Q: The target is a transcription regulator PadR N-terminal domain-containing protein from Alphaproteobacteria, possibly just one domain of it. Its sequence is: MKRNRPLSSQAQDLLAILASAPNDWCYGYELMKATGIKSGTLYPVLMRLDERGLLESKWTPPDVEGKPPRHAYRLTDAGLKAAREVKASSPTLTSFKEQTA

The starting binder is a nanobody, numbered sequentially along its chain: QVQLQESGGGLVQAGGSLRLSCAASGSSISDYYAGWYRQAPGKQREFVAISGNVKTMYAGSVKGRFTISRDNAKNTVYLQMNSLEPEDTAVYYCNVFDDENEYWGQGTQVTVSA

Computed backbone of the complex, before any changes:
């Protein structure tokens, strides 16, 4: 798992969404709705971004009492820089698919 | 090519524990991220846990009760499930993945009775 490959199309989509509100913490369900990525794919991509140092996460209290806590995500400074580099190398934020295997 | 086989599922009373195993063949799991997912009847498959190089991630509903781990010498991924609740009833799937590849097991049934 130590390959430094270019970011996948799904990873680029997530970076773009998170970079659009860089001071806000986002939940997985919001990211799924915004990107169309399902949880079976979303969380592996989030883990890879986290291990690259591009995003950070925290546990937050649930919106509804009695529900489990929620995992929230935000770009690090490095993640924001990476999002800008993706935007600069692709005219469309969500359709750079050349790097997806 | 990696092939995965889950085991350790079964029937357990609420409050009990189970340990799921996911034996891999064809390649070393140390080259992959490993994960567990579950699917209850009539619901979408949901994330349970992922083990990376340094970090683990857990679903909020299992945090503090479930632990993902690996034994690279046995080429096996584990899910220790404690304090089981009826809501944990589902088919549990392990997977391994990297940037290019994703492999899934066939699943093992866990049933938690009240």
């Amino acid at each position: 798992m130590k390959r430094n490959r270019p970011l996948s199309s799904q990873a680029q989509d997530l970076l773009a969404i998170l970079a659009s509100a860089p001071n806000d913490w986002c939940y997985g369900y919001e990211l799924m709705k915004a990107t169309g990525i399902k949880s079976g794919t979303l969380y592996p991509v989030l883990m890879r971004l986290d291990e690259r140092g591009l995003l950070e996460s925290k546990w937050t209290p649930p919106d509804v009492e009695g529900k489990p806590p929620r995992h929230a995500y935000r770009l690090t400074d490095a993640g924001l820089k990476a999002a800008r580099e993706v935007k600069a190398s692709s005219p469309t934020l969500t359709s750079f698919k050349e790097q997806t295997a | 090519q990696v092939q995965l086989q889950e085991s350790g599922g079964g029937l357990v009373q609420a409050g009990g524990s189970l340990r799921l195993s996911c034996a891999a063949s064809g390649s070393s799991i140390s080259d992959y991220y490993a994960g567990w997912y579950r699917q209850a009847p009539g619901k979408q498959r949901e994330f349970v846990a992922i083990s990376g190089n340094v970090k683990t991630m857990y679903a909020g509903s299992v945090k503090g009760r479930f632990t993902i781990s690996r034994d690279n010498a046995k080429n096996t991924v584990y899910l220790q499930m404690n304090s089981l609740e009826p809501e944990d009833t589902a088919v549990y799937y392990c997977n391994v993945f990297d940037d290019e590849n994703e492999y899934w097991g066939q699943g093992t049934q866990v049933t938690v009775s009240a």

Which site are we looking at?

A: A mostly helical surface of the target, running from Ser39 to Glu51, with nearby strand residues such as Trp59, His71 and Tyr73 and loop residues such as Pro68. All the structures and effects here are computed, not measured. Each round changes the template, meaning the best binder so far, which at the outset has no reliable pose.

Q: Is the binder improved by Tyr33 to Phe in CDR1 together with Thr56 to Pro in CDR2?

A: It appears not; predicted binding worsens. One change removes a hydroxyl and the other constrains the backbone, but neither design docks convincingly, so contacts cannot explain the decline.

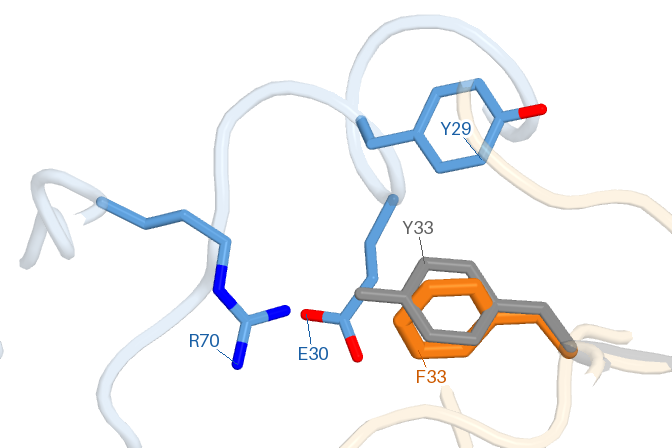
Tyr33 to Phe near target Tyr29, Glu30 and Arg70, with the old binder laid onto the new pose, the old side chain gray, the new one orange and target residues blue. Only one of the repeated predictions is pictured each time, with dashes for its possible hydrogen bonds; the text counts only contacts that most of the models share.

Q: What does Gly52 to Tyr, in CDR2, do to complex formation?

A: It is predicted to disfavour it. A large ring replaces a flexible glycine, but with the pose still uncertain, the cause is unclear.

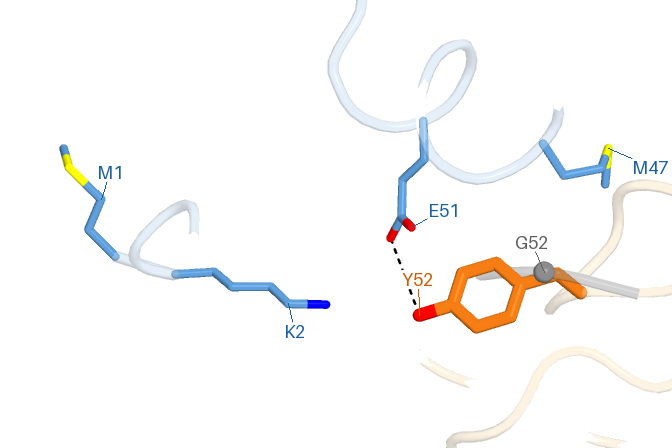
Gly52 to Tyr, with target Met1, Lys2, Met47 and Glu51.

Q: Does Ser51 to Ala, next door, weaken or strengthen binding?

A: Neither; the prediction is about steady. Dropping the hydroxyl leaves the pose unresolved, and the starting sequence remains the template.

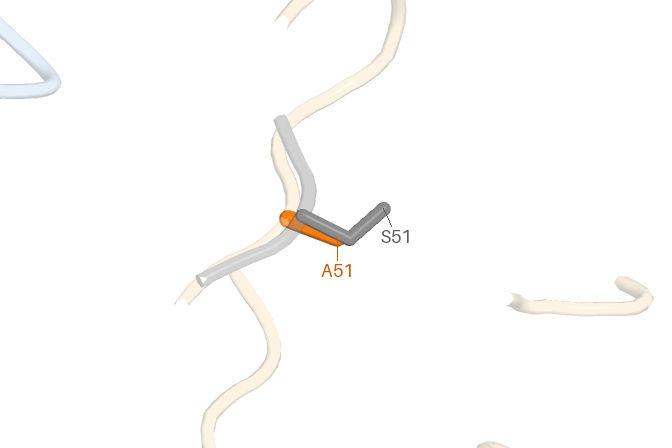
Ser51 to Ala, with no target residue close enough to be drawn.

Q: What would you anticipate from Tyr33 to Trp with Lys55 to Asn in CDR2?

A: A predicted improvement. A credible pose emerges, in which Trp33 rests against target Met47, Arg48 and Glu51, while Asn55 hydrogen-bonds to target Asp50. A broad ring and a short polar group plausibly suit this mix of greasy and charged side chains, though their effects cannot be separated. Both enter the template.

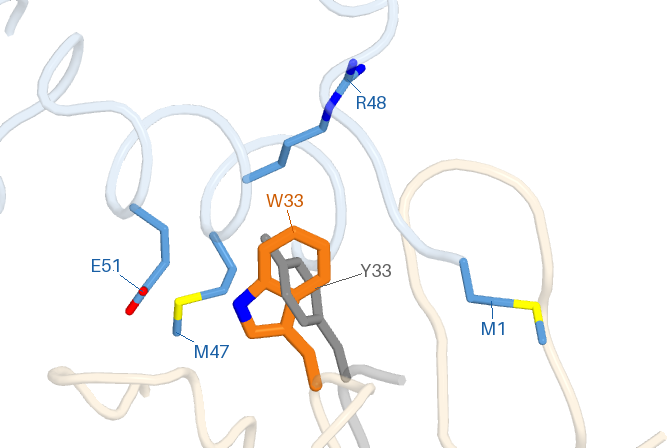
Tyr33 to Trp, with target Met1, Met47, Arg48 and Glu51.

Q: Is the binder improved by Ile50 to Met in CDR2?

A: It appears not; predicted binding worsens sharply. Ile50 sits against target Tyr43, Pro44 and Met47, and with methionine the pose becomes unreliable again. Both are hydrophobic, so this patch probably needs isoleucine's compact, branched shape.

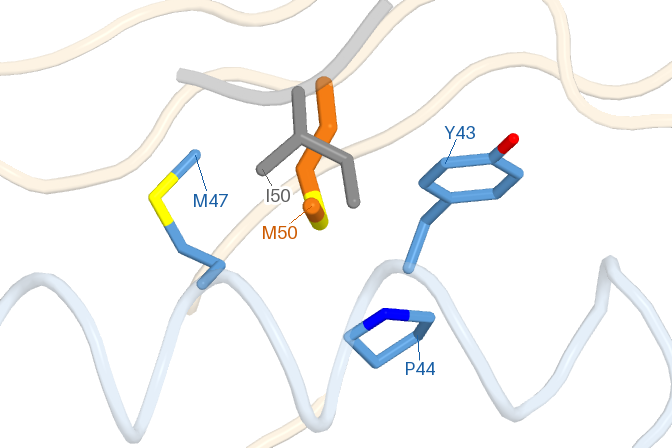
Ile50 to Met, with target Tyr43, Pro44 and Met47.

Q: Predict the effect of Phe97 to Ala, in CDR3, on complex formation.

A: It is predicted to be strongly favoured. Alanine still touches target Pro44, as the ring does, and contacts appear elsewhere: binder Tyr37 meets target Ser39, binder Trp104 meets target Gly40, and binder Glu102 hydrogen-bonds to target Thr41. The bulky ring may hold the surfaces apart. Ala97 is carried forward.

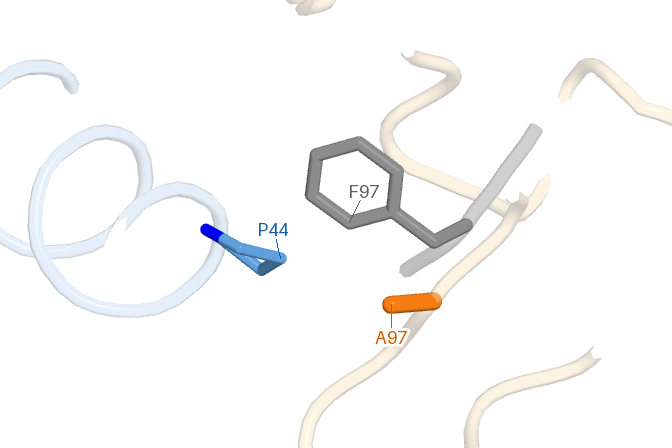
Phe97 to Ala, with target Pro44.

Q: Does changing Trp33 back to Tyr weaken or strengthen binding?

A: It strengthens it, by prediction. Tyrosine keeps the packing on target Pro44, Met47, Arg48 and Glu51 and the hydrogen bond to Glu51, and also reaches target Met1. The slimmer ring may simply fit better. Tyr33 returns to the template, alongside Asn55 and Ala97.

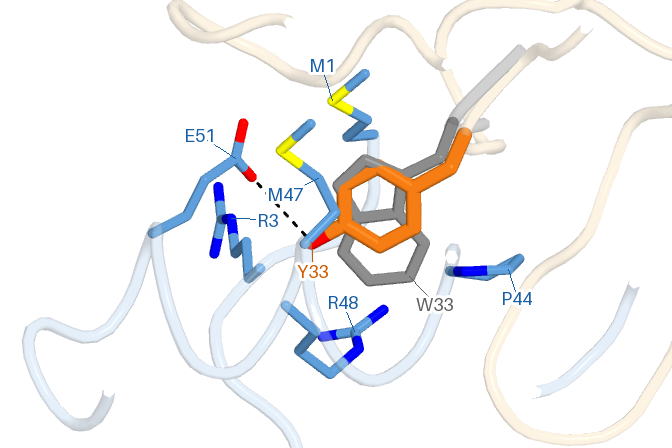
Trp33 to Tyr, with target Met1, Pro44, Met47, Arg48 and Glu51.

Q: If you tried Ile50 to Val with Asn53 to Glu, both in CDR2, what would you expect?

A: A steep predicted decline. The shorter valine loses target Pro44 and only grazes Tyr43 and Met47. Binder position 53 keeps its backbone hydrogen bond to target Glu51, but loses the side-chain bond and its packing on target Met1 and Glu51. Looser packing or two acids side by side could each be responsible.

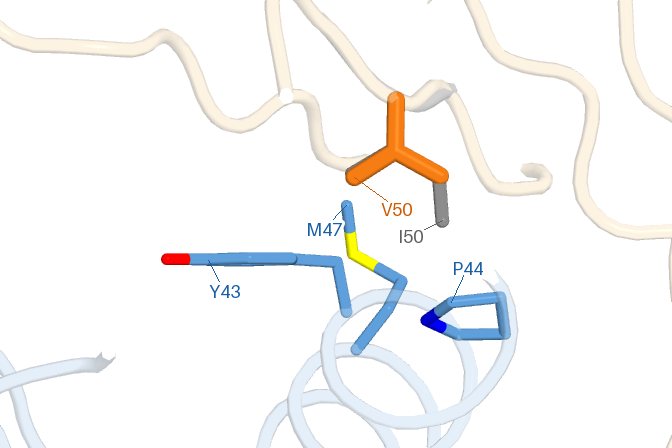
Ile50 to Val, with target Tyr43, Pro44 and Met47.

Q: Is the binder improved by Thr56 to Trp in CDR2 with Glu102 to Gln in CDR3?

A: It appears so in the prediction. Yet Trp56 only brushes target Met47, as threonine does, and Gln102 keeps the hydrogen bond to target Thr41, now without a charge.

The contacts shift elsewhere. Binder Val54 now leans on target Glu51, and Asn55 bonds to the backbone of target Met47, while binder Asn53 loses its bonds to Glu51 and Tyr33 stops packing on it. CDR2 may be better seated, but neither change can be credited alone. Both join the template.

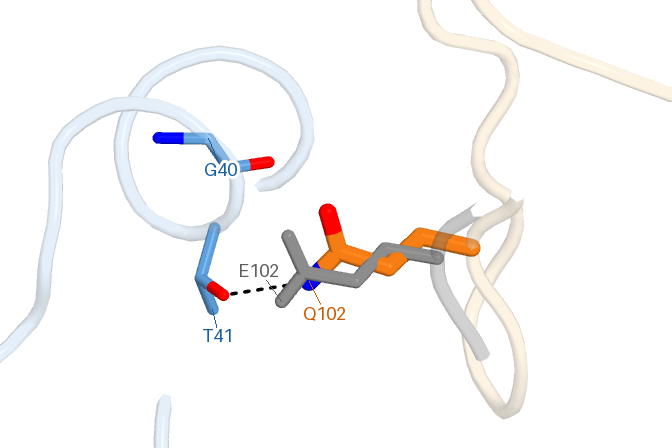
Glu102 to Gln, with target Gly40 and Thr41.

Q: How does complex formation respond to Tyr58 to Phe in CDR2 plus Asn95 to His in CDR3?

A: It is predicted to be essentially unaffected. Either ring at 58 just skims target Trp59 and His71. His95 turns a glancing contact with target Gly40 into packing and a hydrogen bond to its backbone, but extra contacts need not bring a net gain. Neither change is kept.

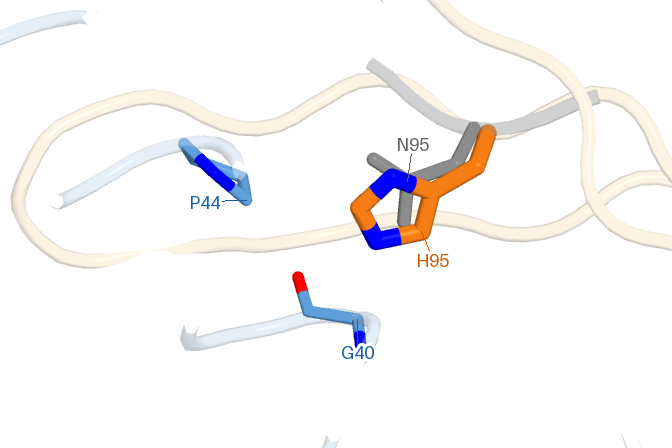
Asn95 to His, with target Gly40 and Pro44.

Q: Does Tyr33 to Leu weaken or strengthen binding?

A: It weakens predicted binding greatly. Leucine still lies against target Pro44, Met47 and Arg48, but cannot hydrogen-bond to Glu51. That suggests hydrophobic contact alone is insufficient here, and that the hydroxyl, the flat ring or both matter.

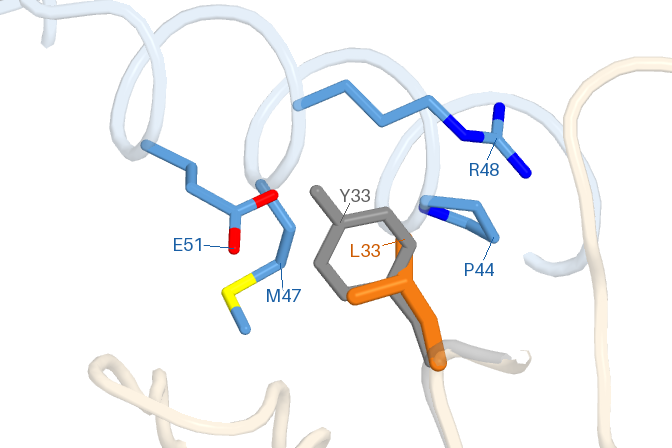
Tyr33 to Leu, with target Pro44, Met47, Arg48 and Glu51.

Q: What would you anticipate from Asn55 to Met?

A: A large predicted decline. Asparagine packs on target Met47 and hydrogen-bonds to both its backbone and Asp50. Methionine makes neither bond and lies against target Asp50 and Glu51, while binder Val54 loses Glu51. A greasy chain seems a poor substitute for an amide that bridges two polar partners.

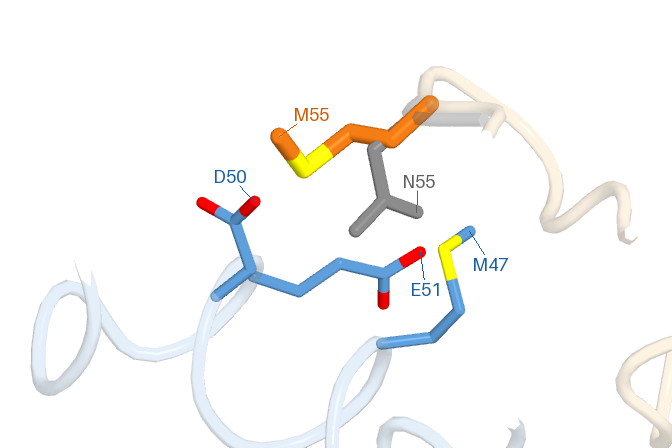
Asn55 to Met, with target Met47, Asp50 and Glu51.

Q: Is the binder improved by Tyr33 to His with Asn55 to Ser?

A: It appears not; modelled binding worsens. His33 keeps a hydrogen bond to target Glu51 and packs on Met47, Arg48 and Glu51, but loses Pro44. Ser55 trades target Met47 and Asp50 for packing and a bond on Glu51, which binder Val54 no longer touches. Both replacements are polar but may be too short, and their shares of the loss are unknown.

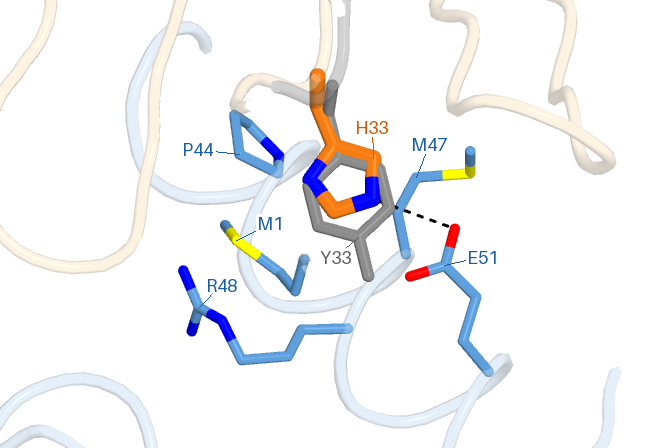
Tyr33 to His, with target Pro44, Met47, Arg48 and Glu51.

Q: Predict the effect of Val54 to Tyr, in CDR2, on complex formation.

A: It is predicted to stay about the same. Valine rests on target Glu51, whereas tyrosine hardly reaches it, so this contact seems to count for little by itself. The template keeps valine.

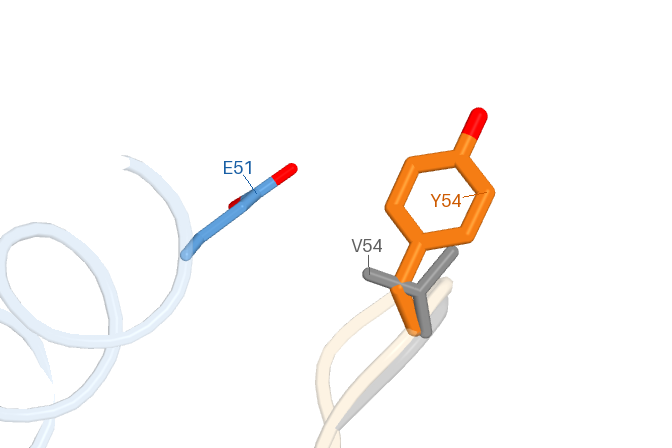
Val54 to Tyr, with target Glu51.

Q: Does Ile50 to Leu weaken or strengthen binding?

A: It weakens it, as modelled. Leucine touches the same target Tyr43, Pro44 and Met47, but its neighbours shift. Binder Asn55 loses its bond to the Met47 backbone, Met57 leaves target Asp50, and Val54 leaves target Glu51, which instead gains packing from binder Tyr33 and a backbone bond from Asn53. Moving the side chain's branch point apparently unsettles the seating of CDR2.

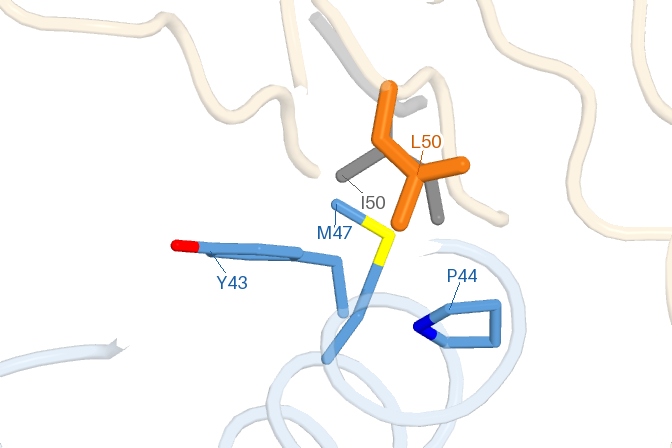
Ile50 to Leu, with target Tyr43, Pro44 and Met47.

Q: If you tried Tyr33 to Thr with Asn55 to Arg, what would you expect?

A: A predicted decline. Thr33 retains only target Met47, losing Pro44, Arg48 and the bond to Glu51. Arg55 packs on target Met47 and Asp50 and forms a salt bridge with Asp50, but lacks the bond to the Met47 backbone.

Elsewhere, binder Asp99 pairs with target Arg52, and binder Asn53 gains a backbone bond to target Glu51 as Val54 lets go. The new charge pairs apparently do not repay the losses, though arginine cannot be judged on its own.

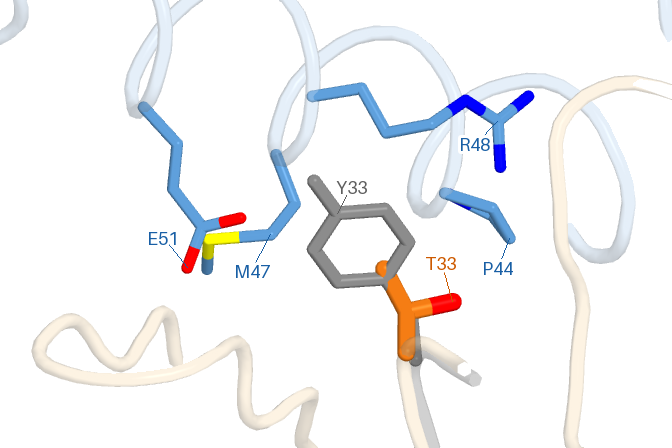
Tyr33 to Thr, with target Pro44, Met47, Arg48 and Glu51.

Q: Is the binder improved by Asn55 to Gly with Tyr58 to Lys?

A: It appears not; predicted binding worsens severely, and no dependable pose remains. Glycine removes the amide that bonds to target Met47 and Asp50, while lysine puts a charge where a ring skims target Trp59 and His71. Losing the amide is a plausible cause, but lysine may contribute.

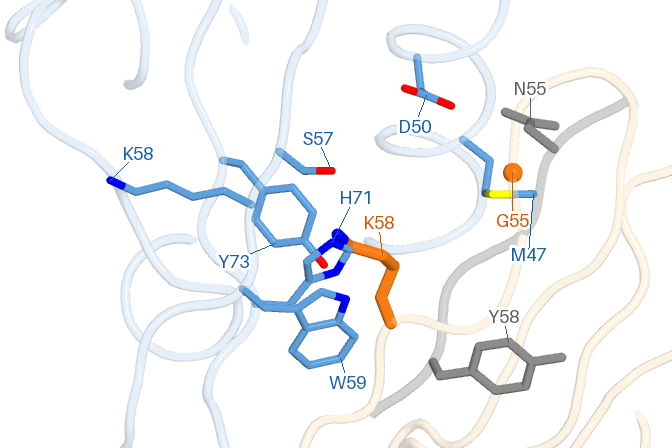
Asn55 to Gly and Tyr58 to Lys, with the variant laid onto the earlier design's pose near target Met47, Asp50, Trp59, His71 and Tyr73.

Q: Which design comes out best overall?

A: The one carrying Lys55 to Asn, Thr56 to Trp, Phe97 to Ala and Glu102 to Gln. It has a confidently modelled interface and is predicted to bind far better than the start: QVQLQESGGGLVQAGGSLRLSCAASGSSISDYYAGWYRQAPGKQREFVAISGNVNWMYAGSVKGRFTISRDNAKNTVYLQMNSLEPEDTAVYYCNVADDENQYWGQGTQVTVSA

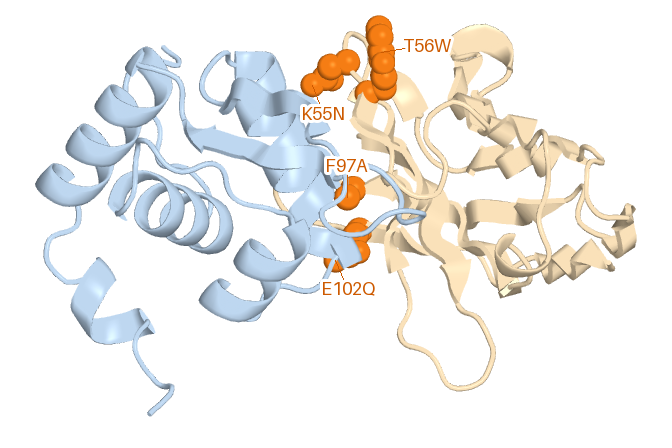
The whole final complex, with the target pale blue, the binder pale orange and the side chains that differ from the start as orange spheres.

Q: So what does this target want from a binder?

A: The predictions favour a close fit along the helical surface around target Pro44 and Met47. At binder position 50 they prefer isoleucine, against target Tyr43, Pro44 and Met47. At 33 they prefer tyrosine, which packs on that surface and bonds to target Glu51. At 55 they prefer asparagine, bridging target Asp50 and the Met47 backbone. At 97, small alanine seems to let binder Tyr37, Gln102 and Trp104 reach target Ser39, Gly40 and Thr41. Trp56 and Gln102 are supported only as a pair.

Other binder residues complete the modelled interface, though their value is untested. Met57 lies against target Leu46, Met47, Asp50 and Tyr73, and Asp99 forms a salt bridge with target Arg48. From the framework, Phe47 meets target Tyr43, Ser61 meets target Pro68, and Lys63 meets target Trp59.

The predictions argue against a bulky ring at binder position 97, even conservative substitutes for Ile50, and side chains at 33 or 55 that give up the hydrogen bonds. They favour keeping this packing and these bonds together over simply adding contacts.